Notes on a minibinder for the IstB transposition helper protein

The target is the IstB transposition helper protein from an unclassified member of the Thermoplasmatales, possibly a single domain of it.

Target sequence: MRFMHNTENVVFLGPPGVGKTHLSVALGMRAIMSDIPVYYISAMKLVQTLKRDYDLKRLEYRIKTYSRFRLMIVDEIGYLPLTGEESNLFFQFVSSRYEKRSTIYTSNKSFSEWGEILGDSVMASAVLDRILHHCTVINIKGESYRLKDRRKNSLQTERRREKNE

Starting binder, 69 residues: MLTIEELMKPADKSLDEMEKNVGNEEEIKKLIKEFKEKYKDEPHAFEFLHLYVQAYGSDEALEIFDKLI

The two are predicted to dock like this:
């Protein structure tokens, strides 16, 4: 878990269903075994929470709460594009953790596609500058992780299929 | 001290039971409390369950879990 010692980030990129979430959770479990506080949230739910708390004038409190987690997993960046306000809130979140805490990000979009996700190329560059300054990027191709019941997408677990059906 | 794999199996099983009981808040609470008691001597087991619920659980299961901690 050297990346957390150095306050570095990890980014998992790759197509849907290749095990990005499962690898991120596995790193989270290793962090727990080292007594490191961990918090998982999807990118969509993160942005929704930041927007809600911004509208309630509690954004600073929310940012402080997240800063207490030495490791966060922000999963599925780029599932839906963000509004300009949402992109700005995401940037504030990224900046608050920059050089202070480690974050694992996952996405099925290449970094060149993040301009569309974040609504403009200037915002995407600002976000990526913060995420990638101290970061390990891991590109996953194909079906590299076929562990029983650990995939998050609709094709992975009996639990997920049973719940969704 | 249990290994990661040994902690994953009970967490996965407990989450499966919670998801079968979506809509029954009292049963989900019961499942969480029983897990916590059963594994009270394993310092990381409950945190593994929480991470599993965050990553793979329904919003209902997570909301109930967060109320109990």
């Amino acid at each position: 878990m050297r990346f957390m010692h150095n306050t570095e980030n990890v980014v998992f990129l790759g197509p849907p269903g290749v095990g990005k979430t499962h690898l991120s959770v596995a790193l989270g479990m290793r962090a727990i075994m080292s007594d490191i506080p961990v918090y998982y949230i999807s990118a969509m739910k993160l942005v929704q929470t930041l927007k809600r708390d911004y509208d309630l004038k509690r954004l600073e409190y929310r940012i402080k709460t997240y800063s207490r987690f030495r490791l966060m997993i922000v999963d599925e960046i780029g599932y839906l594009p963000l509004t300009g306000e949402e992109s700005n809130l995401f940037f504030q979140f990224v900046s608050s953790r920059y050089e202070k805490r480690s974050t694992i990000y996952t996405s099925n979009k290449s970094f060149s596609e993040w301009g569309e996700i974040l609504g403009d190329s200037v915002m995407a560059s600002a976000v990526l500058d913060r995420i990638l300054h101290h970061c390990t990027v891991i590109n996953i191709k194909g079906e590299s992780y076929r562990l029983k019941d650990r995939r998050k997408n609709s094709l992975q677990t009996e639990r997920r299929r049973e719940k969704n059906e | 001290m249990l290994t990661i794999e040994e902690l994953m199996k009970p967490a996965d099983k407990s989450l499966d039971e919670m998801e079968k009981n979506v809509g029954n808040e009292e049963e989900i609470k019961k499942l969480i409390k029983e897990f916590k008691e059963k594994y009270k001597d394993e310092p990381h087991a409950f945190e593994f369950l929480h991470l599993y619920v965050q990553a793979y659980g329904s919003d209902e299961a997570l909301e109930i879990f967060d109320k109990l901690i």

Every structure and every outcome below was computed, not measured: a structure prediction model scored how well each variant's interface with the target held together, and changes in binding are read from that.

The first candidate carried F48I. Phe48 sits on the binder's third helix, where it packed against target Met29, Ile32 and Met33. Carrying F48I, the binder was predicted to form a stronger interaction with the target than the best design so far, so the mutation was kept. Ile48 still touched Met29 and Ile32 but let go of Met33, and the binder shifted in its modelled pose. A smaller, branched side chain may simply fit this greasy patch better than a broad ring.

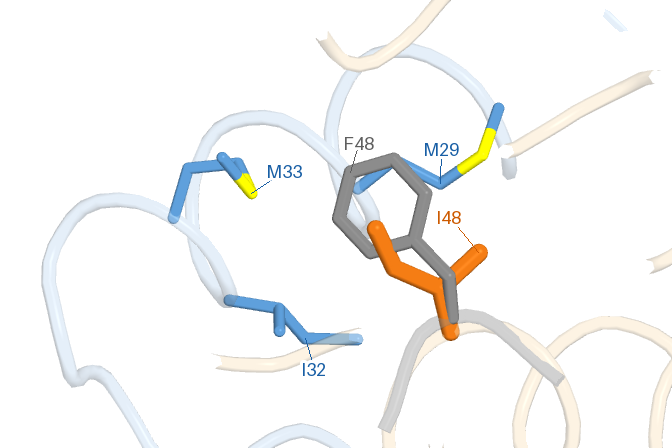
Close-up of F48I, with the old side chain in gray, the new one in orange and target Met29, Ile32 and Met33 in blue. Here and below, any dashes link polar atoms that lie close in one sampled model; the discussion ignores those that don't recur across predictions.

Next came I4V/L7F/M8F, all on the binder's first helix. Ile4 had packed on target Met29, Arg30 and Met33, and Met8 on Met29, while Leu7 had no steady contact. The binder bearing I4V/L7F/M8F was predicted to stick to the target better than the best design so far, and all three mutations were carried forward. Val4 added Ala26 to its contacts, Phe7 reached Met33, and Phe8 spread over His22, Val25, Ala26 and Met29. The extra nonpolar contact probably helped, though the three cannot be credited separately.

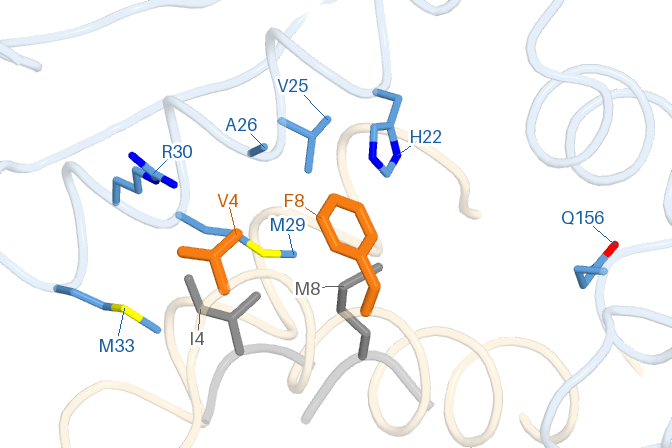
Close-up of I4V and M8F, with target His22, Val25, Ala26, Met29, Arg30, Met33 and Gln156.

The following candidate combined V4E/F8M/E47R. Val4 and Phe8 held the contacts just described, and Glu47, on the third helix, lay against target Ile32. The binder with V4E/F8M/E47R was predicted to bind the target less avidly than the best design so far, and the set was dropped. Glu4 formed a salt bridge with Arg30 but lost the rest of its packing, Met8 kept only Met29, and Arg47 gained a hydrogen bond to the backbone of Ile36. One likely reading is that the new polar bonds did not repay the lost nonpolar contact.

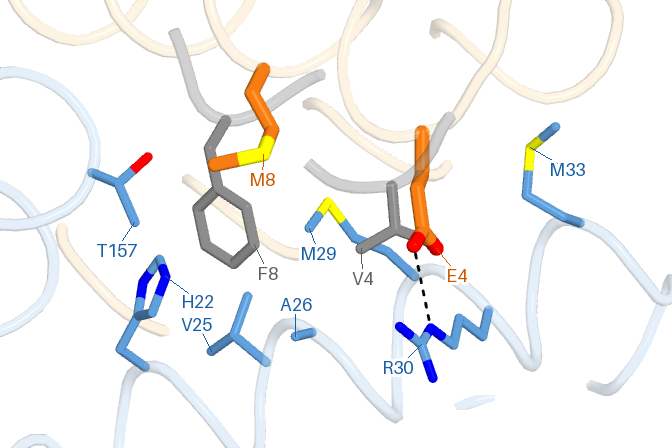
Close-up of V4E and F8M, with target His22, Val25, Ala26, Met29, Arg30, Met33 and Thr157.

Then came E5Q/F8S/L62V. Glu5 made only a glancing contact with target Arg30, Phe8 covered its four-residue patch, and Leu62, on the fourth helix, had no steady contact. With E5Q/F8S/L62V in place, the binder appeared, by prediction, to underperform the best design so far by a wide margin, and it was set aside. Ser8 hardly reached Met29, the pose moved, and the salt bridge between binder Asp59 and target Lys45 disappeared. Serine is probably too small and polar to fill the space phenylalanine occupied.

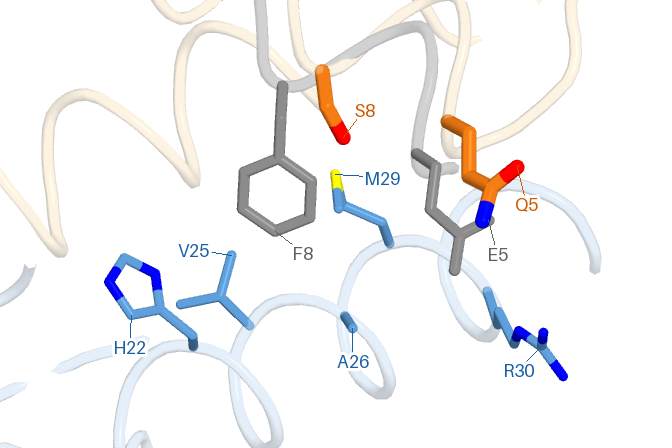
Close-up of F8S and E5Q, with target His22, Val25, Ala26, Met29 and Arg30.

V4W was tested alone, replacing the valine that packed on target Ala26, Met29, Arg30 and Met33. Carrying V4W, the binder was predicted to form a weaker interaction with the target than the best design so far, and Val4 stayed. Trp4 touched only Ala26 and Met29, the pose shifted, and neighboring Phe8 lost Val25 and Ala26. The indole is probably too bulky for this spot.

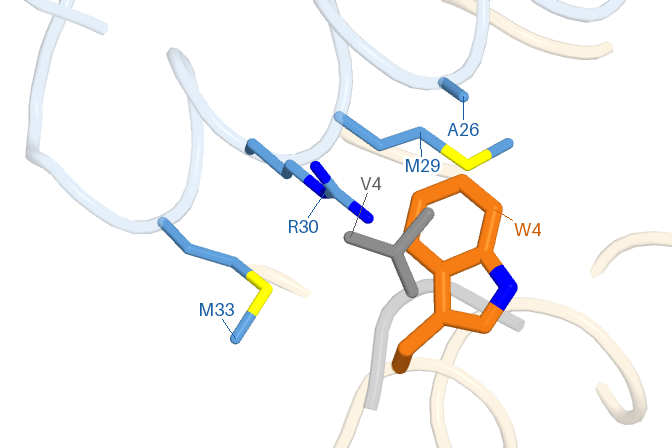
Close-up of V4W, with target Ala26, Met29, Arg30 and Met33.

Another candidate joined K9R/D12Q/H44W. Lys9 and Asp12, on the first helix, had no steady contact. His44, in a loop, packed on target Ile32, Met33 and Asp35 and hydrogen-bonded to Asp35. The binder bearing K9R/D12Q/H44W was predicted to stick to the target far worse than the best design so far, so none of it was kept. Trp44 held only Met33, and Phe7 lost its contact there. The larger ring may have fitted poorly in the histidine's place, but the mutations were not separated.

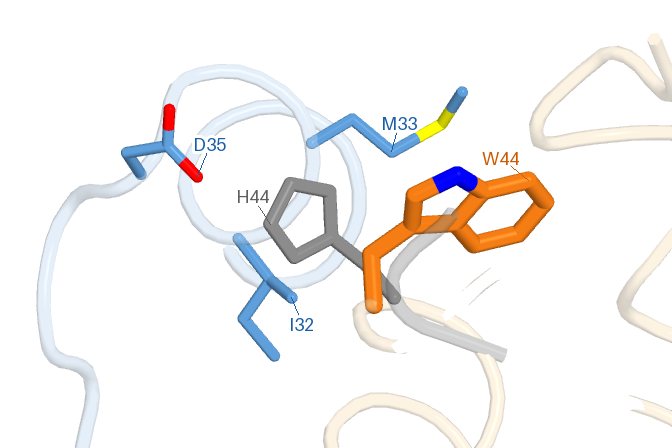
Close-up of H44W, with target Ile32, Met33 and Asp35.

D12E/L51K followed. Asp12 still lacked a steady contact, while Leu51, on the third helix, packed on target Val25, Gly28, Met29 and Ile32. The binder with D12E/L51K was predicted to bind the target far less avidly than the best design so far, and it was discarded. The model could not place this variant reliably, so its new contacts cannot be read. Putting a charged lysine among mostly nonpolar neighbors is the likelier cause.

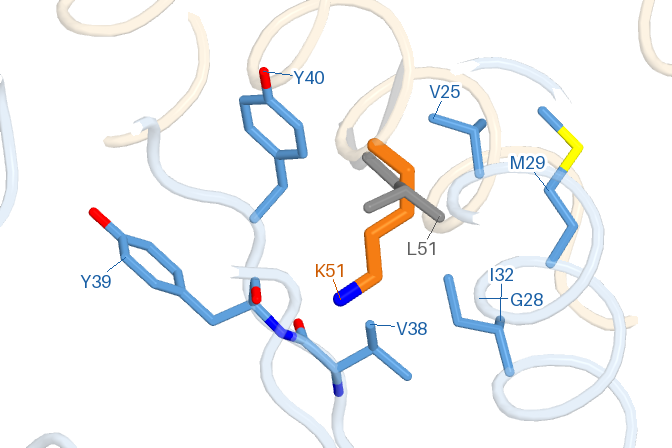
Close-up of L51K, laid onto the earlier design's pose, with target Val25, Gly28, Met29, Ile32, Val38, Tyr39 and Tyr40.

F8Q/L15I returned to the first helix, where Phe8 packed on target His22, Val25, Ala26 and Met29 and Leu15 had no steady contact. With F8Q/L15I in place, the binder appeared, by prediction, to underperform the best design so far, and both original residues stayed. Gln8 only grazed Met29 and Ile15 still touched nothing, although binder Tyr52 picked up Val25. A polar amide is probably a poor stand-in for an aromatic ring here.

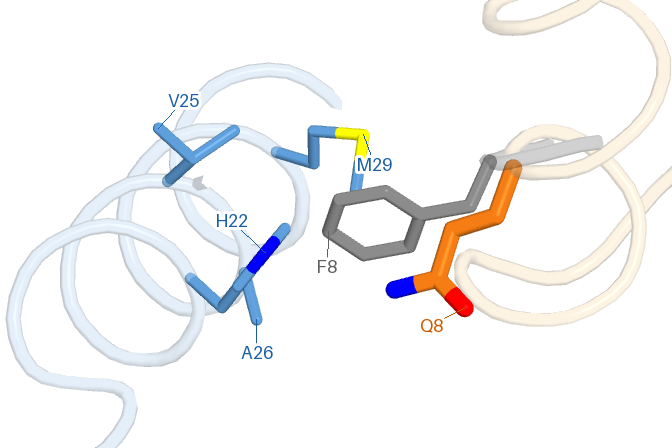
Close-up of F8Q, with target His22, Val25, Ala26 and Met29.

K9R/E47R/Y56F came next. Lys9 was free of the target, Glu47 rested on target Ile32, and Tyr56, on the third helix, packed on Thr21 and Val25. Carrying K9R/E47R/Y56F, the binder was predicted to form a weaker interaction with the target than the best design so far, and it was not carried forward. Yet Arg47 kept Ile32 and added a hydrogen bond to the backbone of Ile36, and Phe56 added His22. The contacts do not explain the decline.

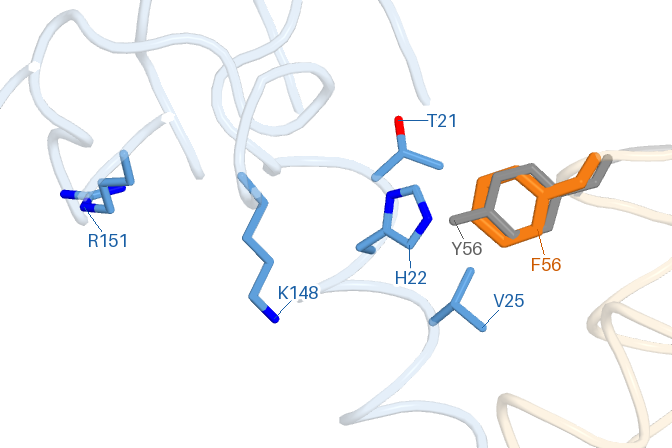
Close-up of Y56F, with target Thr21, His22, Val25, Lys148 and Arg151.

F8Y/L51D altered two residues with broad nonpolar contacts: Phe8 on target His22, Val25, Ala26 and Met29, and Leu51 on Val25, Gly28, Met29 and Ile32. The binder bearing F8Y/L51D was predicted to stick to the target far worse than the best design so far, and was rejected. No reliable placement emerged, so the new contacts are unknown. A negative charge at position 51 is a plausible culprit, though F8Y may have contributed.

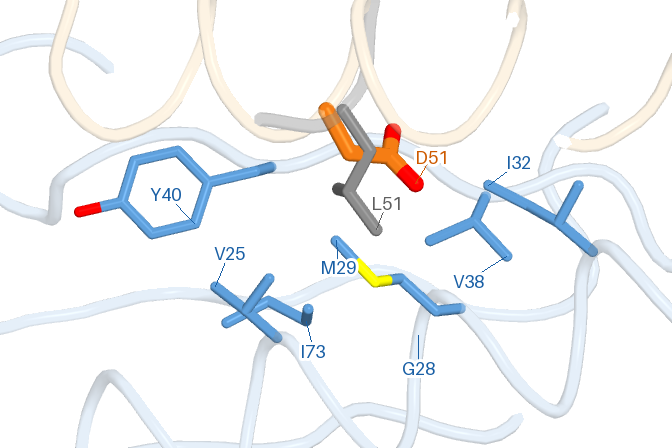
Close-up of L51D, laid onto the earlier design's pose, with target Val25, Gly28, Met29, Ile32, Val38, Tyr40 and Ile73.

Then E19D/I48Y/L62A was modelled. Glu19 and Leu62 made no steady contact, while Ile48 packed on target Met29, Ile32 and Met33. The binder with E19D/I48Y/L62A was predicted to bind the target far less avidly than the best design so far, and Ile48 remained. Tyr48 lost Met33, and the shifted pose cost Val4 and Phe7 contacts. New polar links from binder Glu63 to Lys45 and Asp66 to Tyr39 did not make up for it. The bulk of tyrosine may have pushed the helices out of place.

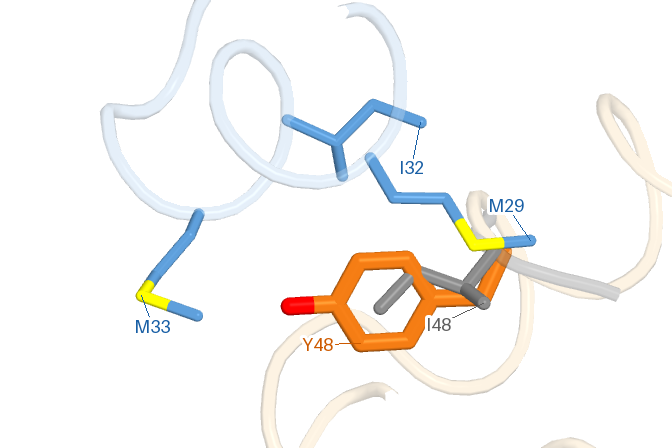
Close-up of I48Y, with target Met29, Ile32 and Met33.

D12N/H44I/D59I removed a loop histidine and two acids. His44 packed on target Ile32, Met33 and Asp35 and hydrogen-bonded to Asp35; Asp59, on the fourth helix, formed a salt bridge with Lys45; Asp12 had no steady contact. With D12N/H44I/D59I in place, the binder appeared, by prediction, to underperform the best design so far by a wide margin, and it went no further. The variant had no dependable pose. Isoleucine cannot replace either polar link, which may be part of the reason.

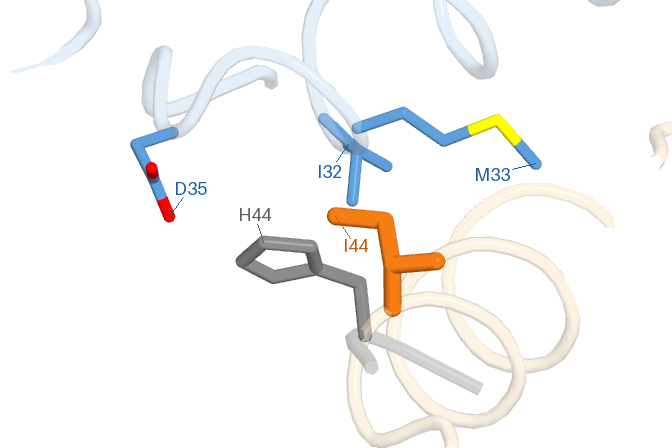
Close-up of H44I, laid onto the earlier design's pose, with target Ile32, Met33 and Asp35.

L2M/P10I changed Leu2, in the opening loop and only just within reach of target Met33, and Pro10, on the first helix with no steady contact. Carrying L2M/P10I, the binder was predicted to form a stronger interaction with the target than the best design so far, and both mutations were kept. Neither new residue gained a firm contact. Tyr56 picked up Arg160, while Val4 lost Met33 and His44 lost Asp35. Proline fits poorly inside helices, so its removal may have steadied the first one, but the pair was not split.

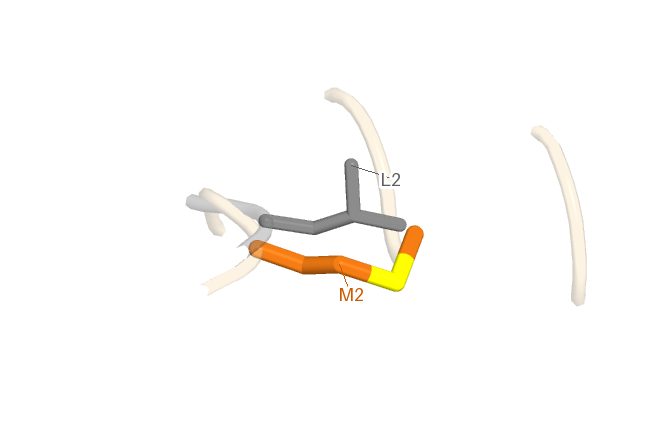
Close-up of L2M, where no target residue lies close enough to be drawn.

D12S was then tried alone. In the updated design, Asp12 formed a salt bridge with target Arg160. The binder bearing D12S was predicted to stick to the target about as well as the best design so far, so the design was left unchanged. Ser12 touched nothing, and Tyr56 also lost Arg160. That salt bridge probably adds little.

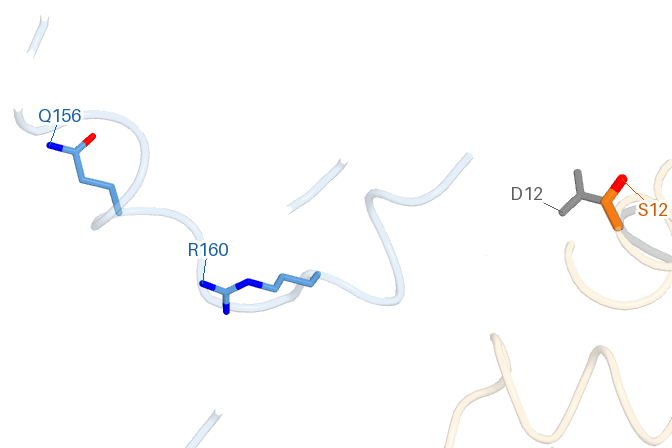
Close-up of D12S, with target Gln156 and Arg160.

V4Y replaced Val4, which now packed on target Ala26, Met29 and Arg30. The binder with V4Y was predicted to bind the target less avidly than the best design so far, and valine stayed. Tyr4 kept Ala26 and Met29 but lost Arg30, while Phe8 lost Val25 and Tyr56 lost Arg160. As with tryptophan, a large ring seems to crowd this position.

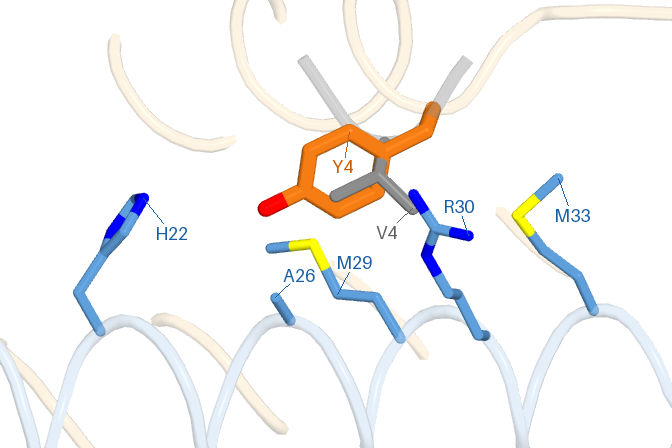
Close-up of V4Y, with target His22, Ala26, Met29, Arg30 and Met33.

D12S/L15E altered two residues facing target Arg160: Asp12 through its salt bridge, and Leu15 by packing. With D12S/L15E in place, the binder appeared, by prediction, to match the best design so far, which was left as it was. Neither new residue made a steady contact, and Tyr56 again lost Arg160. This edge of the interface seems to tolerate change.

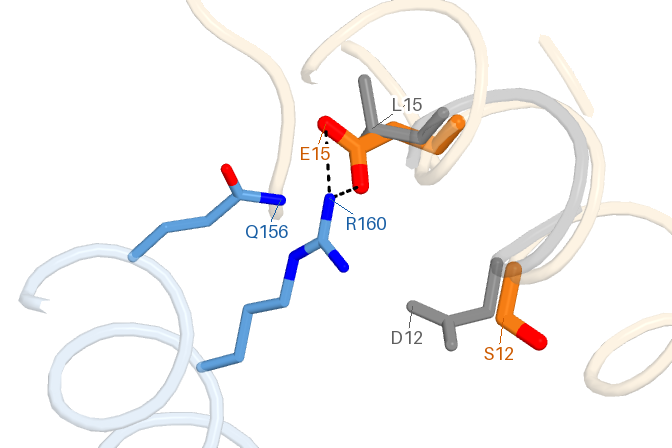
Close-up of D12S and L15E, with target Gln156 and Arg160.

E47L replaced the glutamate that packed on target Ile32. Carrying E47L, the binder was predicted to form an interaction about as strong as that of the best design so far, and Glu47 was retained. Leu47 still packed on Ile32, and His44 regained its hydrogen bond to Asp35. Contact with Ile32 apparently does not depend on a charge here.

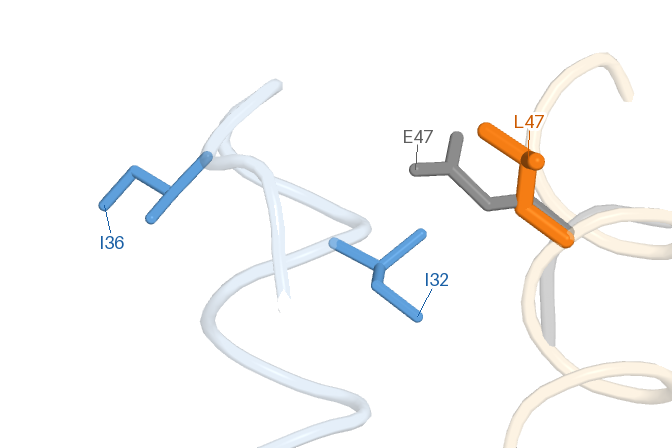
Close-up of E47L, with target Ile32 and Ile36.

The overall best was therefore the design carrying F48I, I4V/L7F/M8F and L2M/P10I, predicted to bind far better than the starting binder.

Best design: MMTVEEFFKIADKSLDEMEKNVGNEEEIKKLIKEFKEKYKDEPHAFEILHLYVQAYGSDEALEIFDKLI

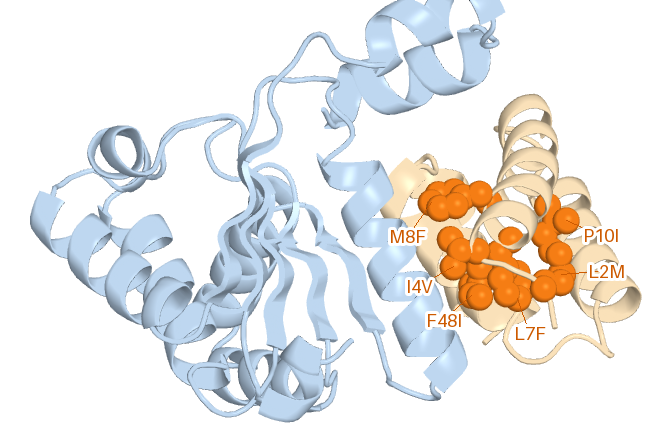
The whole final complex, with the target in pale blue, the binder in pale orange and the side chains that differ from the start as orange spheres.

What the predictions favor is a snug nonpolar face against the target's helical patch around Val25, Ala26, Met29, Ile32 and Met33. Position 4 wants a small branched side chain: valine held up against tryptophan and tyrosine, each tested alone. Position 48 favors isoleucine over phenylalanine, and tyrosine fared badly there in a mixed set. Position 8 appears to want phenylalanine, since sets containing methionine, serine, glutamine or tyrosine all declined. Leucine at position 51 looks important too, as both sets that put a charge there collapsed, though neither tested it alone.

Around that core, polar partners have a place. In the final model, His44 hydrogen-bonds to the backbone of target Ile32 and Met33, Gln54 does the same with Tyr40, and Asp59 pairs with Lys45. Keeping His44 and Asp59 is the cautious choice, because sets that replaced them did poorly. Near Arg160 there is more freedom: losing the Asp12 salt bridge cost little. Position 47 accepts leucine as readily as glutamate, while arginine appeared only in sets that declined. Above all, the predictions advise against trading nonpolar contact in the core for charge, or crowding position 4 with a large ring.